Interviewer: A lone tryptophan sits on a helix beside the strands and acidic loops of this site. The target is immunity protein 8 of a polymorphic toxin system from Gammaproteobacteria, possibly just one domain of it, and the binder is a 94-residue miniprotein.

Target: MYARVKNIMSPDLDYGSFPDDPENCCVLIEVEIGPSESKGAEVFSFEVVTPAVVKSLPAPSWLRGYLLLPEFSWAGIEEAVNNLVAQCTGSDWGEVSNKLSRTLGWEFEGYEPHAT

Starting binder: ETVTVDLEDLARRGLARVRRSRANPNTSSVSYVFPPELDGRPHRILAWVRYRRGDPEPVLSARWIRSPGDDSDDEVEAEFLTPTTLRVTLLPPQ

A model of the two together, with the target as the first chain:
Amino acid sequence: MYARVKNIMSPDLDYGSFPDDPENCCVLIEVEIGPSESKGAEVFSFEVVTPAVVKSLPAPSWLRGYLLLPEFSWAGIEEAVNNLVAQCTGSDWGEVSNKLSRTLGWEFEGYEPHAT
Amino acid sequence: ETVTVDLEDLARRGLARVRRSRANPNTSSVSYVFPPELDGRPHRILAWVRYRRGDPEPVLSARWIRSPGDDSDDEVEAEFLTPTTLRVTLLPPQ
Repeated sequence: MYARVKNIMSPDLDYGSFPDDPENCCVLIEVEIGPSESKGAEVFSFEVVTPAVVKSLPAPSWLRGYLLLPEFSWAGIEEAVNNLVAQCTGSDWGEVSNKLSRTLGWEFEGYEPHAT
Repeated sequence: ETVTVDLEDLARRGLARVRRSRANPNTSSVSYVFPPELDGRPHRILAWVRYRRGDPEPVLSARWIRSPGDDSDDEVEAEFLTPTTLRVTLLPPQ
């Protein structure tokens, strides 16, 4: 089974636009990824960061769910996500989704139903 | 079939995936993914709110996302009533 990107967007800025400073930004990305040959997707997320932002992160920090780019670009984001997705294959969607989750934030990551 | 959803209540109850972002000093956002309480079928809504300093109104977006392998004719509409409240509707067949 192969996966495909169905949609890429950001809560932080309109698709195709630029952040205020493309060389100094941290931008939340939401992607819809699902089986290549059928409708449907799950939501994955990550943050695009530039080197200037990485330098100012709290330290020490473990870094998962970040895409490091020299500067913000939608084309760079699309290429990186498509390359990752192409590497994440499996026998069913559950296996593919688990592989994607090693790099990306999965839609139910941090979902914590309370007992009461 | 229509439900009204309070996003902050879902977040408080741990019933939504919440991602908060501050892209720069002037822009912040909050993004939610949750399964609305509609009849026995898996549904998925991605909703977010963007606030920008100096703007009188936030930017709002809500999307229904069909689950992988869902062959049904279901169509679901999601729309903000306020920046914290969504109306989610299972549309009648066309």

How should I read your answers?

Designer: Every structure and binding effect here is computed, not measured. Each variant is built on the best design so far, the current lead, and compared with it. Edited residues belong to the binder, and the partners they touch belong to the target.

Interviewer: Take Asn24 to Asp, Ile65 to Val and Arg66 to Gly.

Designer: Asn24 hydrogen-bonds to Asp20. In a binder loop, Ile65 rests on Glu32 and Ala41, while Arg66 lies against Lys39 and Gly40 and pairs backbones with Ala41. Predicted affinity holds level, so the starting design stays. Val65 keeps both partners and adds Val43, perhaps offsetting Gly66's faint contact and the like charges of Asp24 and Asp20.

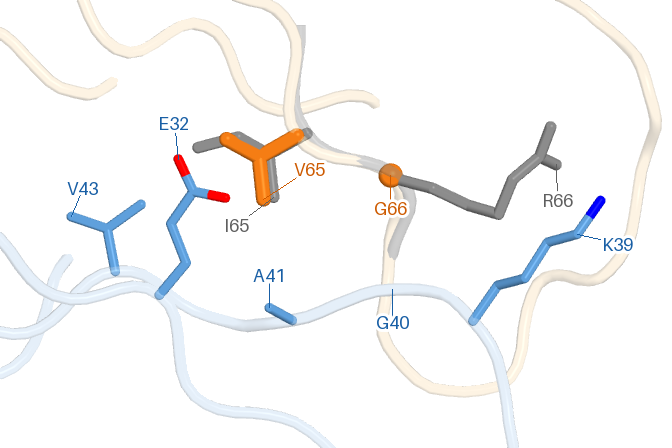
Ile65 to Val and Arg66 to Gly near the target's Glu32, Lys39 and Ala41, with old side chains gray, new ones orange and target residues blue. Each close-up shows one of several predicted models, with close polar atoms joined by dashes; the description keeps to bonds found in a majority of the models.

Interviewer: What about Arg13 to Glu, Leu15 to Ala and Arg52 to Met?

Designer: Helical Arg13 bonds backbone to backbone with His114, Leu15 leans on Tyr111 and Pro113, and Arg52 forms a salt bridge with Asp20. The prediction is a draw, and the lead stands. Those contacts all fade, so they probably contribute little.

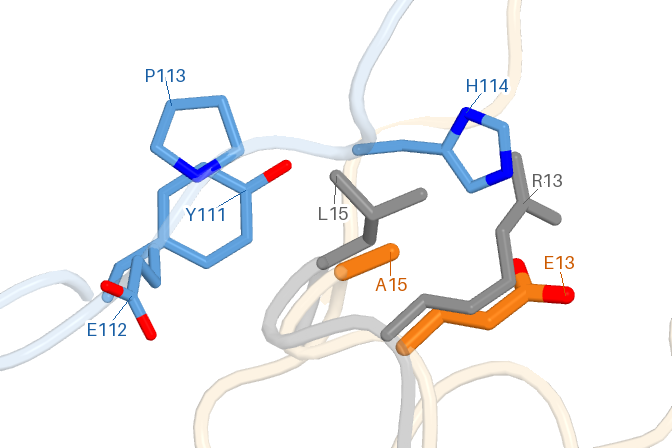
Arg13 to Glu and Leu15 to Ala beside the target's Tyr111, Pro113 and His114.

Interviewer: And Arg12 to Tyr, Arg44 to Lys and Pro68 to Ser?

Designer: Arg12 has a backbone hydrogen bond to His114. Loop residue Arg44 bridges to Glu107, touches Glu42 and bonds to Ala41's backbone. Pro68 nestles against Pro35, Ala41, Glu42 and that tryptophan, Trp93. Predicted affinity hardly moves, and nothing is kept. Tyr12 loses contact, but Ser68 hydrogen-bonds to Trp93 and Lys44 preserves the salt bridge, suggesting either positive side chain serves there.

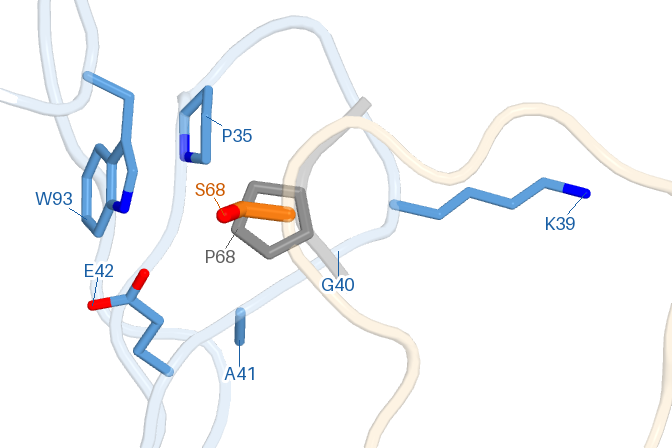
Pro68 to Ser among the target's Pro35, Ala41, Glu42 and Trp93.

Interviewer: How do Ala23 to Asp and Ile65 to Ser fare?

Designer: Ala23 sits against Asp12, and Ile65 against Glu32 and Ala41. This variant comes out behind in the prediction. Asp23 drifts out of contact, plausibly repelled by Asp12, and Ser65 trades nonpolar packing for a hydrogen bond to Glu32. Either could be responsible.

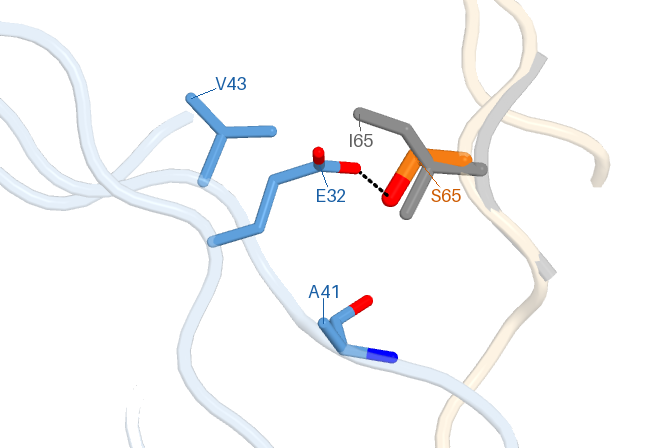
Ile65 to Ser near the target's Glu32, Ala41 and Val43.

Interviewer: Suppose we pair Ala23 to Pro with Pro68 to Val.

Designer: Those are the strand residue on Asp12 and the loop residue by Trp93. Predicted affinity rises, and this becomes the current lead. Pro23 still meets Asp12, while Val68 contacts Pro35, Gly40, Ala41 and Trp93. A small branched side chain may suit that nonpolar patch, though the edits come together and the binder's Arg19 also gains a salt bridge to Glu47.

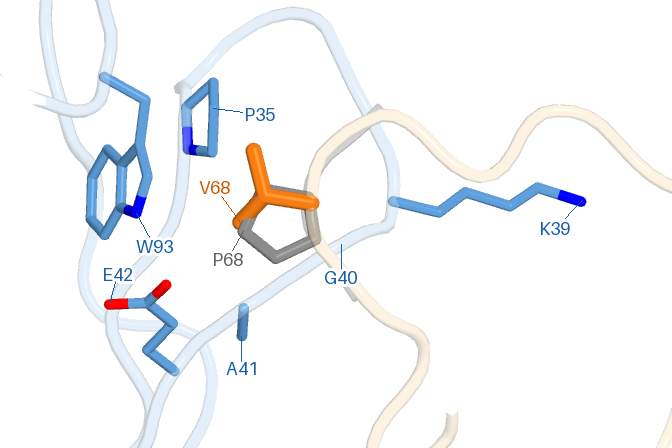
Pro68 to Val beside the target's Pro35, Gly40, Ala41 and Trp93.

Interviewer: Now Ala16 to Leu, Arg50 to Glu and Arg63 to Ile?

Designer: Ala16 only grazes Tyr111. From their strands, Arg63 bridges to Glu32, and Arg50 bridges to Asp14 while hydrogen-bonding to the backbone from Ser10 through Leu13. Predicted affinity falls sharply. No reliable binding arrangement emerges, so new contacts are unknown. Glutamate cannot donate arginine's hydrogen bonds, and stripping two positive charges from an acidic interface is a likely cause.

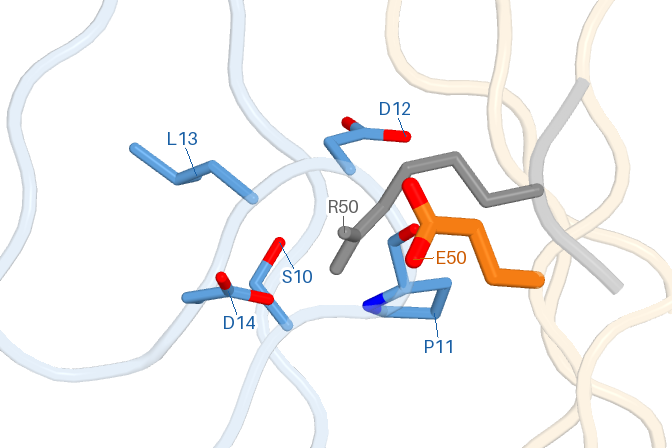
Arg50 to Glu by the target's Ser10 through Asp14, with the variant laid onto the earlier design's pose.

Interviewer: What happens with Arg19 to Pro, Leu46 to Gln and Ser67 to Gln?

Designer: Arg19 lies on Leu28 and bonds to Ser45 and Glu47. Leu46 covers Met9, Glu30 and Val43, and Ser67 skims Gly40 and Ala41. The variant lands far behind in the prediction. Pro19 and Gln67 make little contact, and Gln46 only hydrogen-bonds to Glu30. Proline may disturb its strand, while glutamine at 46 gives up a hydrophobic fit.

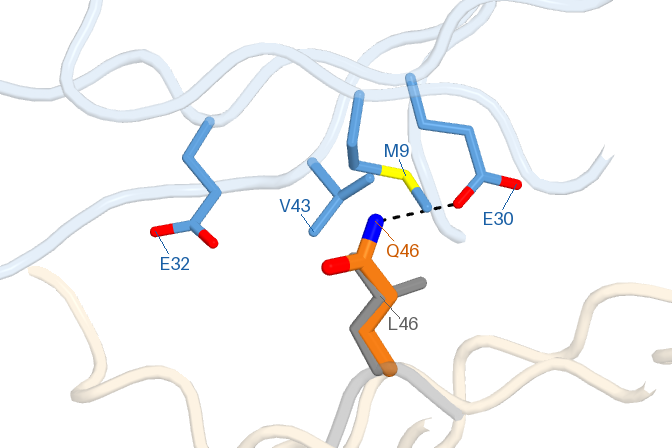
Leu46 to Gln facing the target's Met9, Glu30 and Val43.

Interviewer: Consider Arg17 to Asn, Ile65 to Met and Ser67 to Trp.

Designer: Arg17, on a strand, bridges to Glu30 and touches Glu107. Ile65 has Glu32 and Ala41, and Ser67 is marginal. Here predicted affinity falls. Asn17 bonds to the backbone of Glu107 and Glu109, Met65 exchanges Ala41 for Val43, and Trp67 merely brushes Gly40. The new bonds may not repay the lost charge pair.

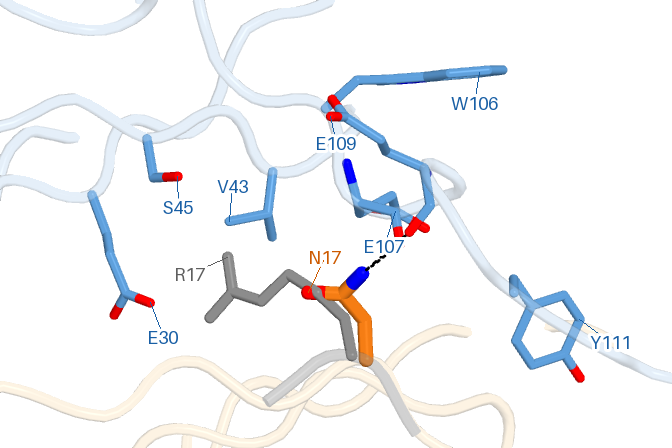
Arg17 to Asn near the target's Glu30, Glu107 and Glu109.

Interviewer: Where do Arg44 to Met and Arg66 to Ile leave things?

Designer: In the current lead, Arg44 bridges to Glu42 and Glu107 and touches Phe108. Arg66 holds Ala41's backbone and lies on Gly40 and the like-charged Lys39. Predicted affinity falls a long way. Ile66 retains those contacts, whereas Met44 packs on Glu107 and Phe108 without salt bridges. That points toward the charge at 44, without isolating it.

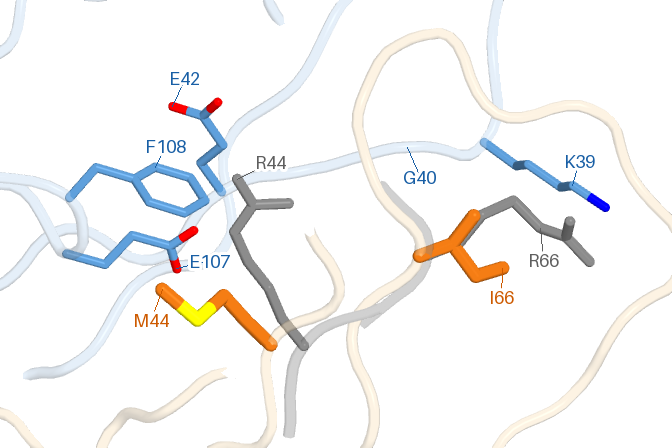
Arg66 to Ile and Arg44 to Met near the target's Lys39, Glu42, Glu107 and Phe108.

Interviewer: And Arg19 to Gly, Arg44 to Tyr and Arg63 to Glu?

Designer: Each arginine pairs with glutamate: 19 with Glu47, 44 with Glu42 and Glu107, and 63 with Glu32. The prediction puts this variant behind. Gly19 scarcely reaches Leu28, Tyr44 rests on Val43, Glu107 and Phe108, and Glu63 faces Glu32's matching charge. Poorer charge pairing is the probable explanation.

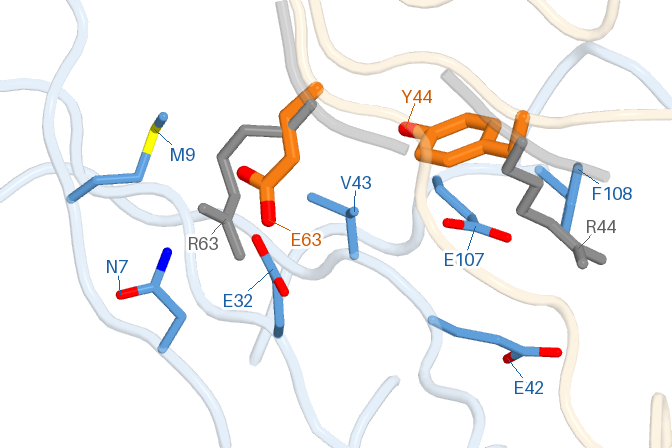
Arg44 to Tyr and Arg63 to Glu near the target's Glu32, Glu42, Glu107 and Phe108.

Interviewer: What of Ser29 to Arg, Ile65 to Ala and Arg66 to Lys?

Designer: Strand residue Ser29 touches Pro11 and hydrogen-bonds to Asp12, while Ile65 and Arg66 meet Glu32 and Lys39 through Ala41. Predicted affinity falls steeply. Arg29 loses the Asp12 bond, Ala65 hardly reaches Glu32, and Lys66 keeps the backbone pairing. Bulk at 29 or lost packing at 65 may matter; added positive charge is no guarantee.

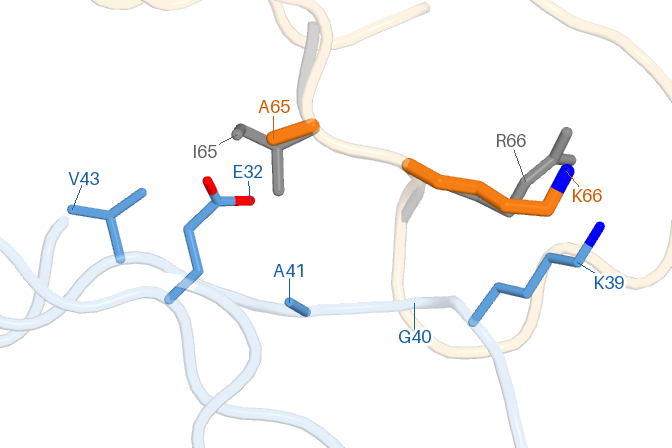
Arg66 to Lys and Ile65 to Ala beside the target's Glu32, Lys39 and Ala41.

Interviewer: Then Arg19 to Tyr, Ile65 to Leu and Val68 to Ala?

Designer: Arg19 engages Leu28, Ser45 and Glu47, Ile65 sits on Glu32 and Ala41, and Val68 occupies the Trp93 patch. This one comes out far behind in the prediction. Tyr19 touches Ser45 and bonds to Trp106's backbone, Leu65 swaps Ala41 for Val43, and Ala68 keeps only Pro35 and Trp93. The binder's Arg17 also loses Glu30, so the damage may be shared.

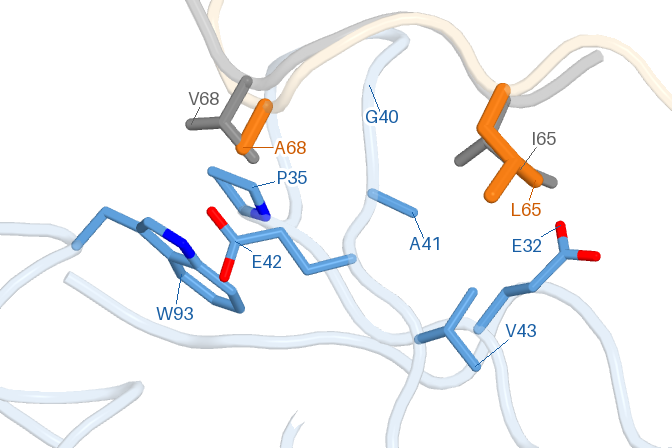
Val68 to Ala and Ile65 to Leu near the target's Glu32, Pro35, Val43 and Trp93.

Interviewer: How about Arg63 to Leu with Val68 to Thr?

Designer: Arg63 supplies the Glu32 salt bridge, and Val68 the contact with Pro35, Gly40, Ala41 and Trp93. There is a large fall in predicted affinity, with no trustworthy placement of the binder. Polar serine was tolerated at 68 earlier, so I suspect the missing Arg63 more than the threonine.

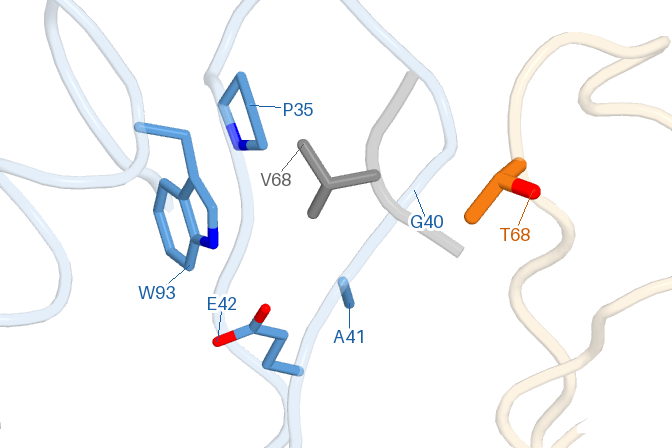
Val68 to Thr by the target's Pro35 and Trp93, with the variant laid onto the earlier design's pose.

Interviewer: And Leu46 to Val with Val68 to Ile?

Designer: Leu46 spans Met9, Glu30 and Val43, and Val68 sits by Trp93. The pair comes out behind in the prediction. Ile68 keeps its partners and adds Glu42, but Val46 leaves Met9 and only grazes the other two. Leucine's reach may be what that spot needs.

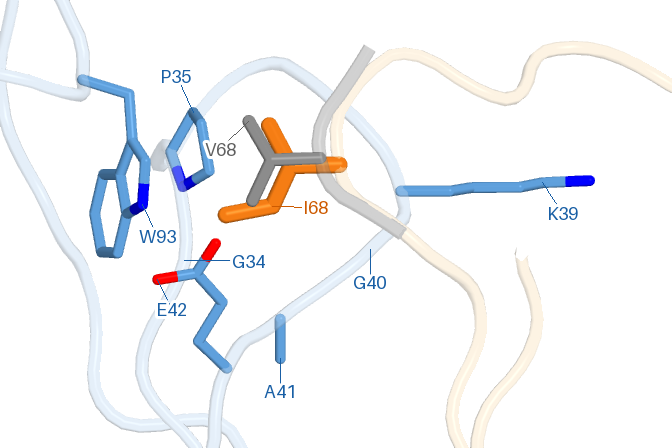
Val68 to Ile among the target's Pro35, Ala41, Glu42 and Trp93.

Interviewer: What follows from Ala16 to Ile and Arg17 to Tyr?

Designer: Ala16 brushes Tyr111, and Arg17 holds Glu30 and touches Glu107. Predicted affinity falls. Ile16 finds no stable partner, and Tyr17 turns to Phe108 and Tyr111. Aromatic packing seems a poor substitute for the Glu30 salt bridge.

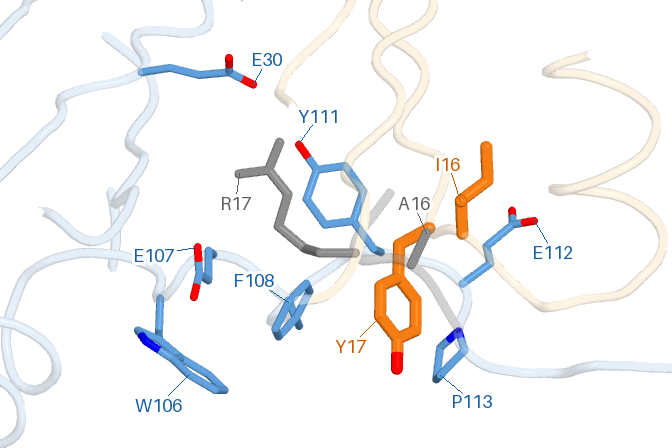
Arg17 to Tyr and Ala16 to Ile near the target's Glu30, Phe108 and Tyr111.

Interviewer: Take Glu1 to Ser, Pro23 to Ala and the binder's Pro35 to Ala.

Designer: Glu1 has no lasting target contact, Pro23 touches Asp12, and the binder's Pro35 skims Phe108. The variant comes out ahead in the prediction and becomes the current lead. Ala23 still meets Asp12, while Ser1 and Ala35 make no stable contact. Elsewhere the binder's Trp48 gains Ser10 and Ile65 gains Val43, though Arg19 loses Glu47. The edited positions' contacts don't explain the gain.

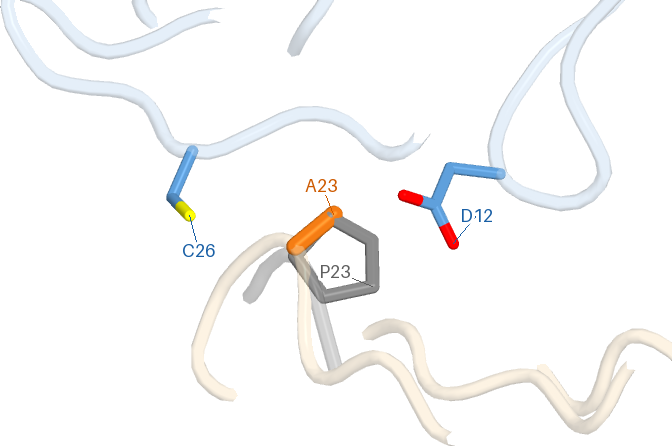
Pro23 to Ala beside the target's Asp12 and Cys26.

Interviewer: What about Asn24 to Asp and Ser67 to Asp?

Designer: Asn24 now just grazes Asp20, and Ser67 grazes Gly40 and Ala41. Predicted affinity is about unchanged, so the lead stays. Asp24 sits near the like-charged Asp20, and Asp67 remains marginal. Both are probably too peripheral for charge to matter much.

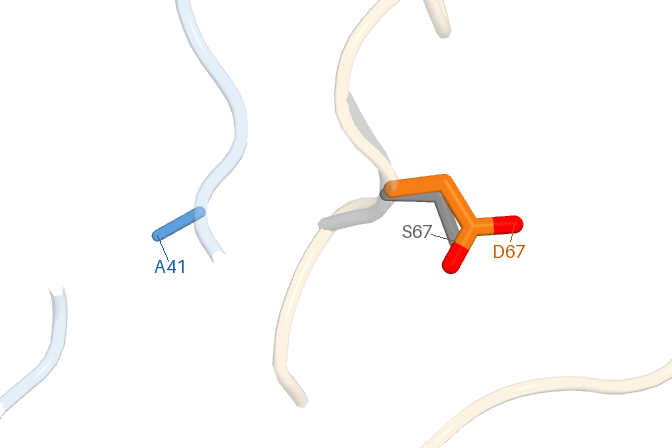
Ser67 to Asp beside the target's Ala41.

Interviewer: And Arg66 to Lys with Val88 to Ala?

Designer: Arg66 lies on Lys39 and Gly40 and pairs with Ala41's backbone; Val88 is clear of the target. The prediction is level, and neither edit is kept. Ala88 stays clear, and Lys66 retains only the backbone bond. As glycine also suggested, arginine's side chain seems dispensable here.

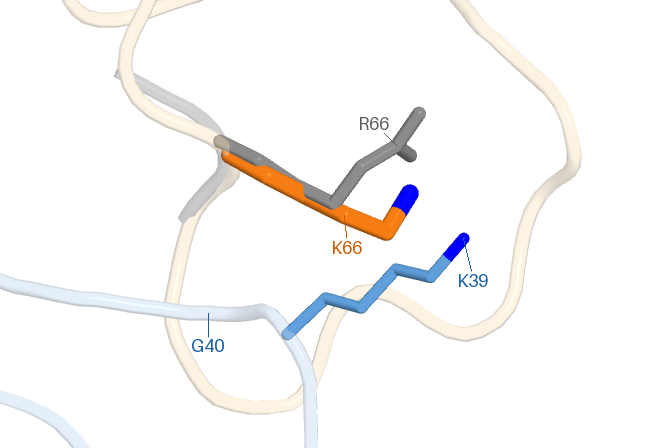
Arg66 to Lys next to the target's Lys39 and Gly40.

Interviewer: How do Val33 to Arg, Trp48 to Tyr and Arg50 to Glu fare?

Designer: Val33 touches Val43 and Glu107, Trp48 covers Met9 through Pro11, and Arg50 grips the loop from Ser10 to Asp14. Predicted affinity falls heavily. The binder shifts position, and although Arg33 bonds to Glu107's backbone and Tyr48 to Glu30, Glu50 loses the backbone bonds and confronts Asp14. That reversal, common to two large losses, is the likeliest cause.

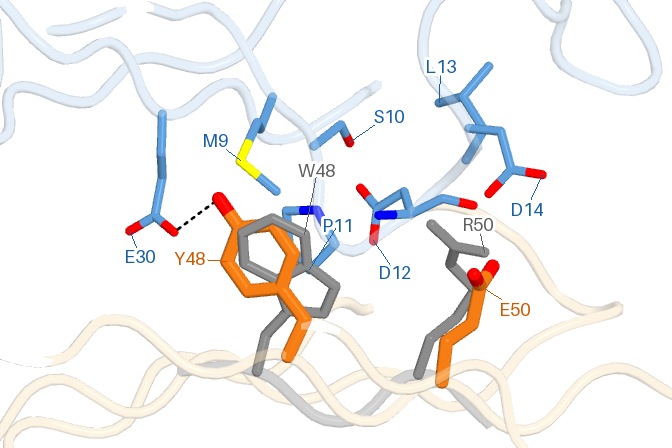
Arg50 to Glu and Trp48 to Tyr against the target's Met9 through Asp14 and Glu30.

Interviewer: Which design is best overall?

Designer: The one carrying Glu1 to Ser, Pro35 to Ala and Pro68 to Val, with position 23 back at alanine. It comes out ahead of the start in the prediction, with a confidently modelled interface.

Its sequence: STVTVDLEDLARRGLARVRRSRANPNTSSVSYVFAPELDGRPHRILAWVRYRRGDPEPVLSARWIRSVGDDSDDEVEAEFLTPTTLRVTLLPPQ

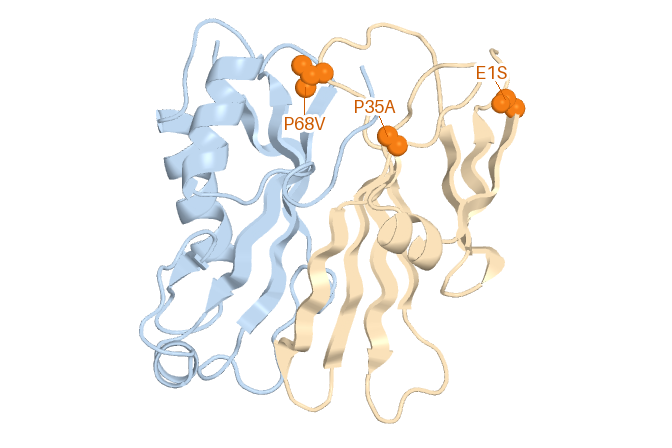
The whole final complex, with the target pale blue, the binder pale orange and side chains that differ from the start as orange spheres.

Interviewer: So what does this target want from a binder?

Designer: The predictions favor well-placed positive charge, though edits always came in groups, so each position's role is inferred. Keep the binder's Arg50 on the target's Ser10 to Asp14 loop, Arg17 at Glu30, Arg63 at Glu32, Arg19 by Leu28 and Ser45, and arginine or lysine at 44 for Glu107.

They also favor fitted nonpolar side chains: the binder's Leu46 and Trp48 over the target's Met9, isoleucine or valine at 65 against Ala41, and valine at 68 beside Trp93. Small residues at 23 and 29 suit the approach to Asp12, while binder positions 12, 13, 15, 24, 52 and 66 look more forgiving.

What they disfavor is putting acids at 50 or 63, trading the central arginines for neutral residues, and shortening Leu46 or making it polar.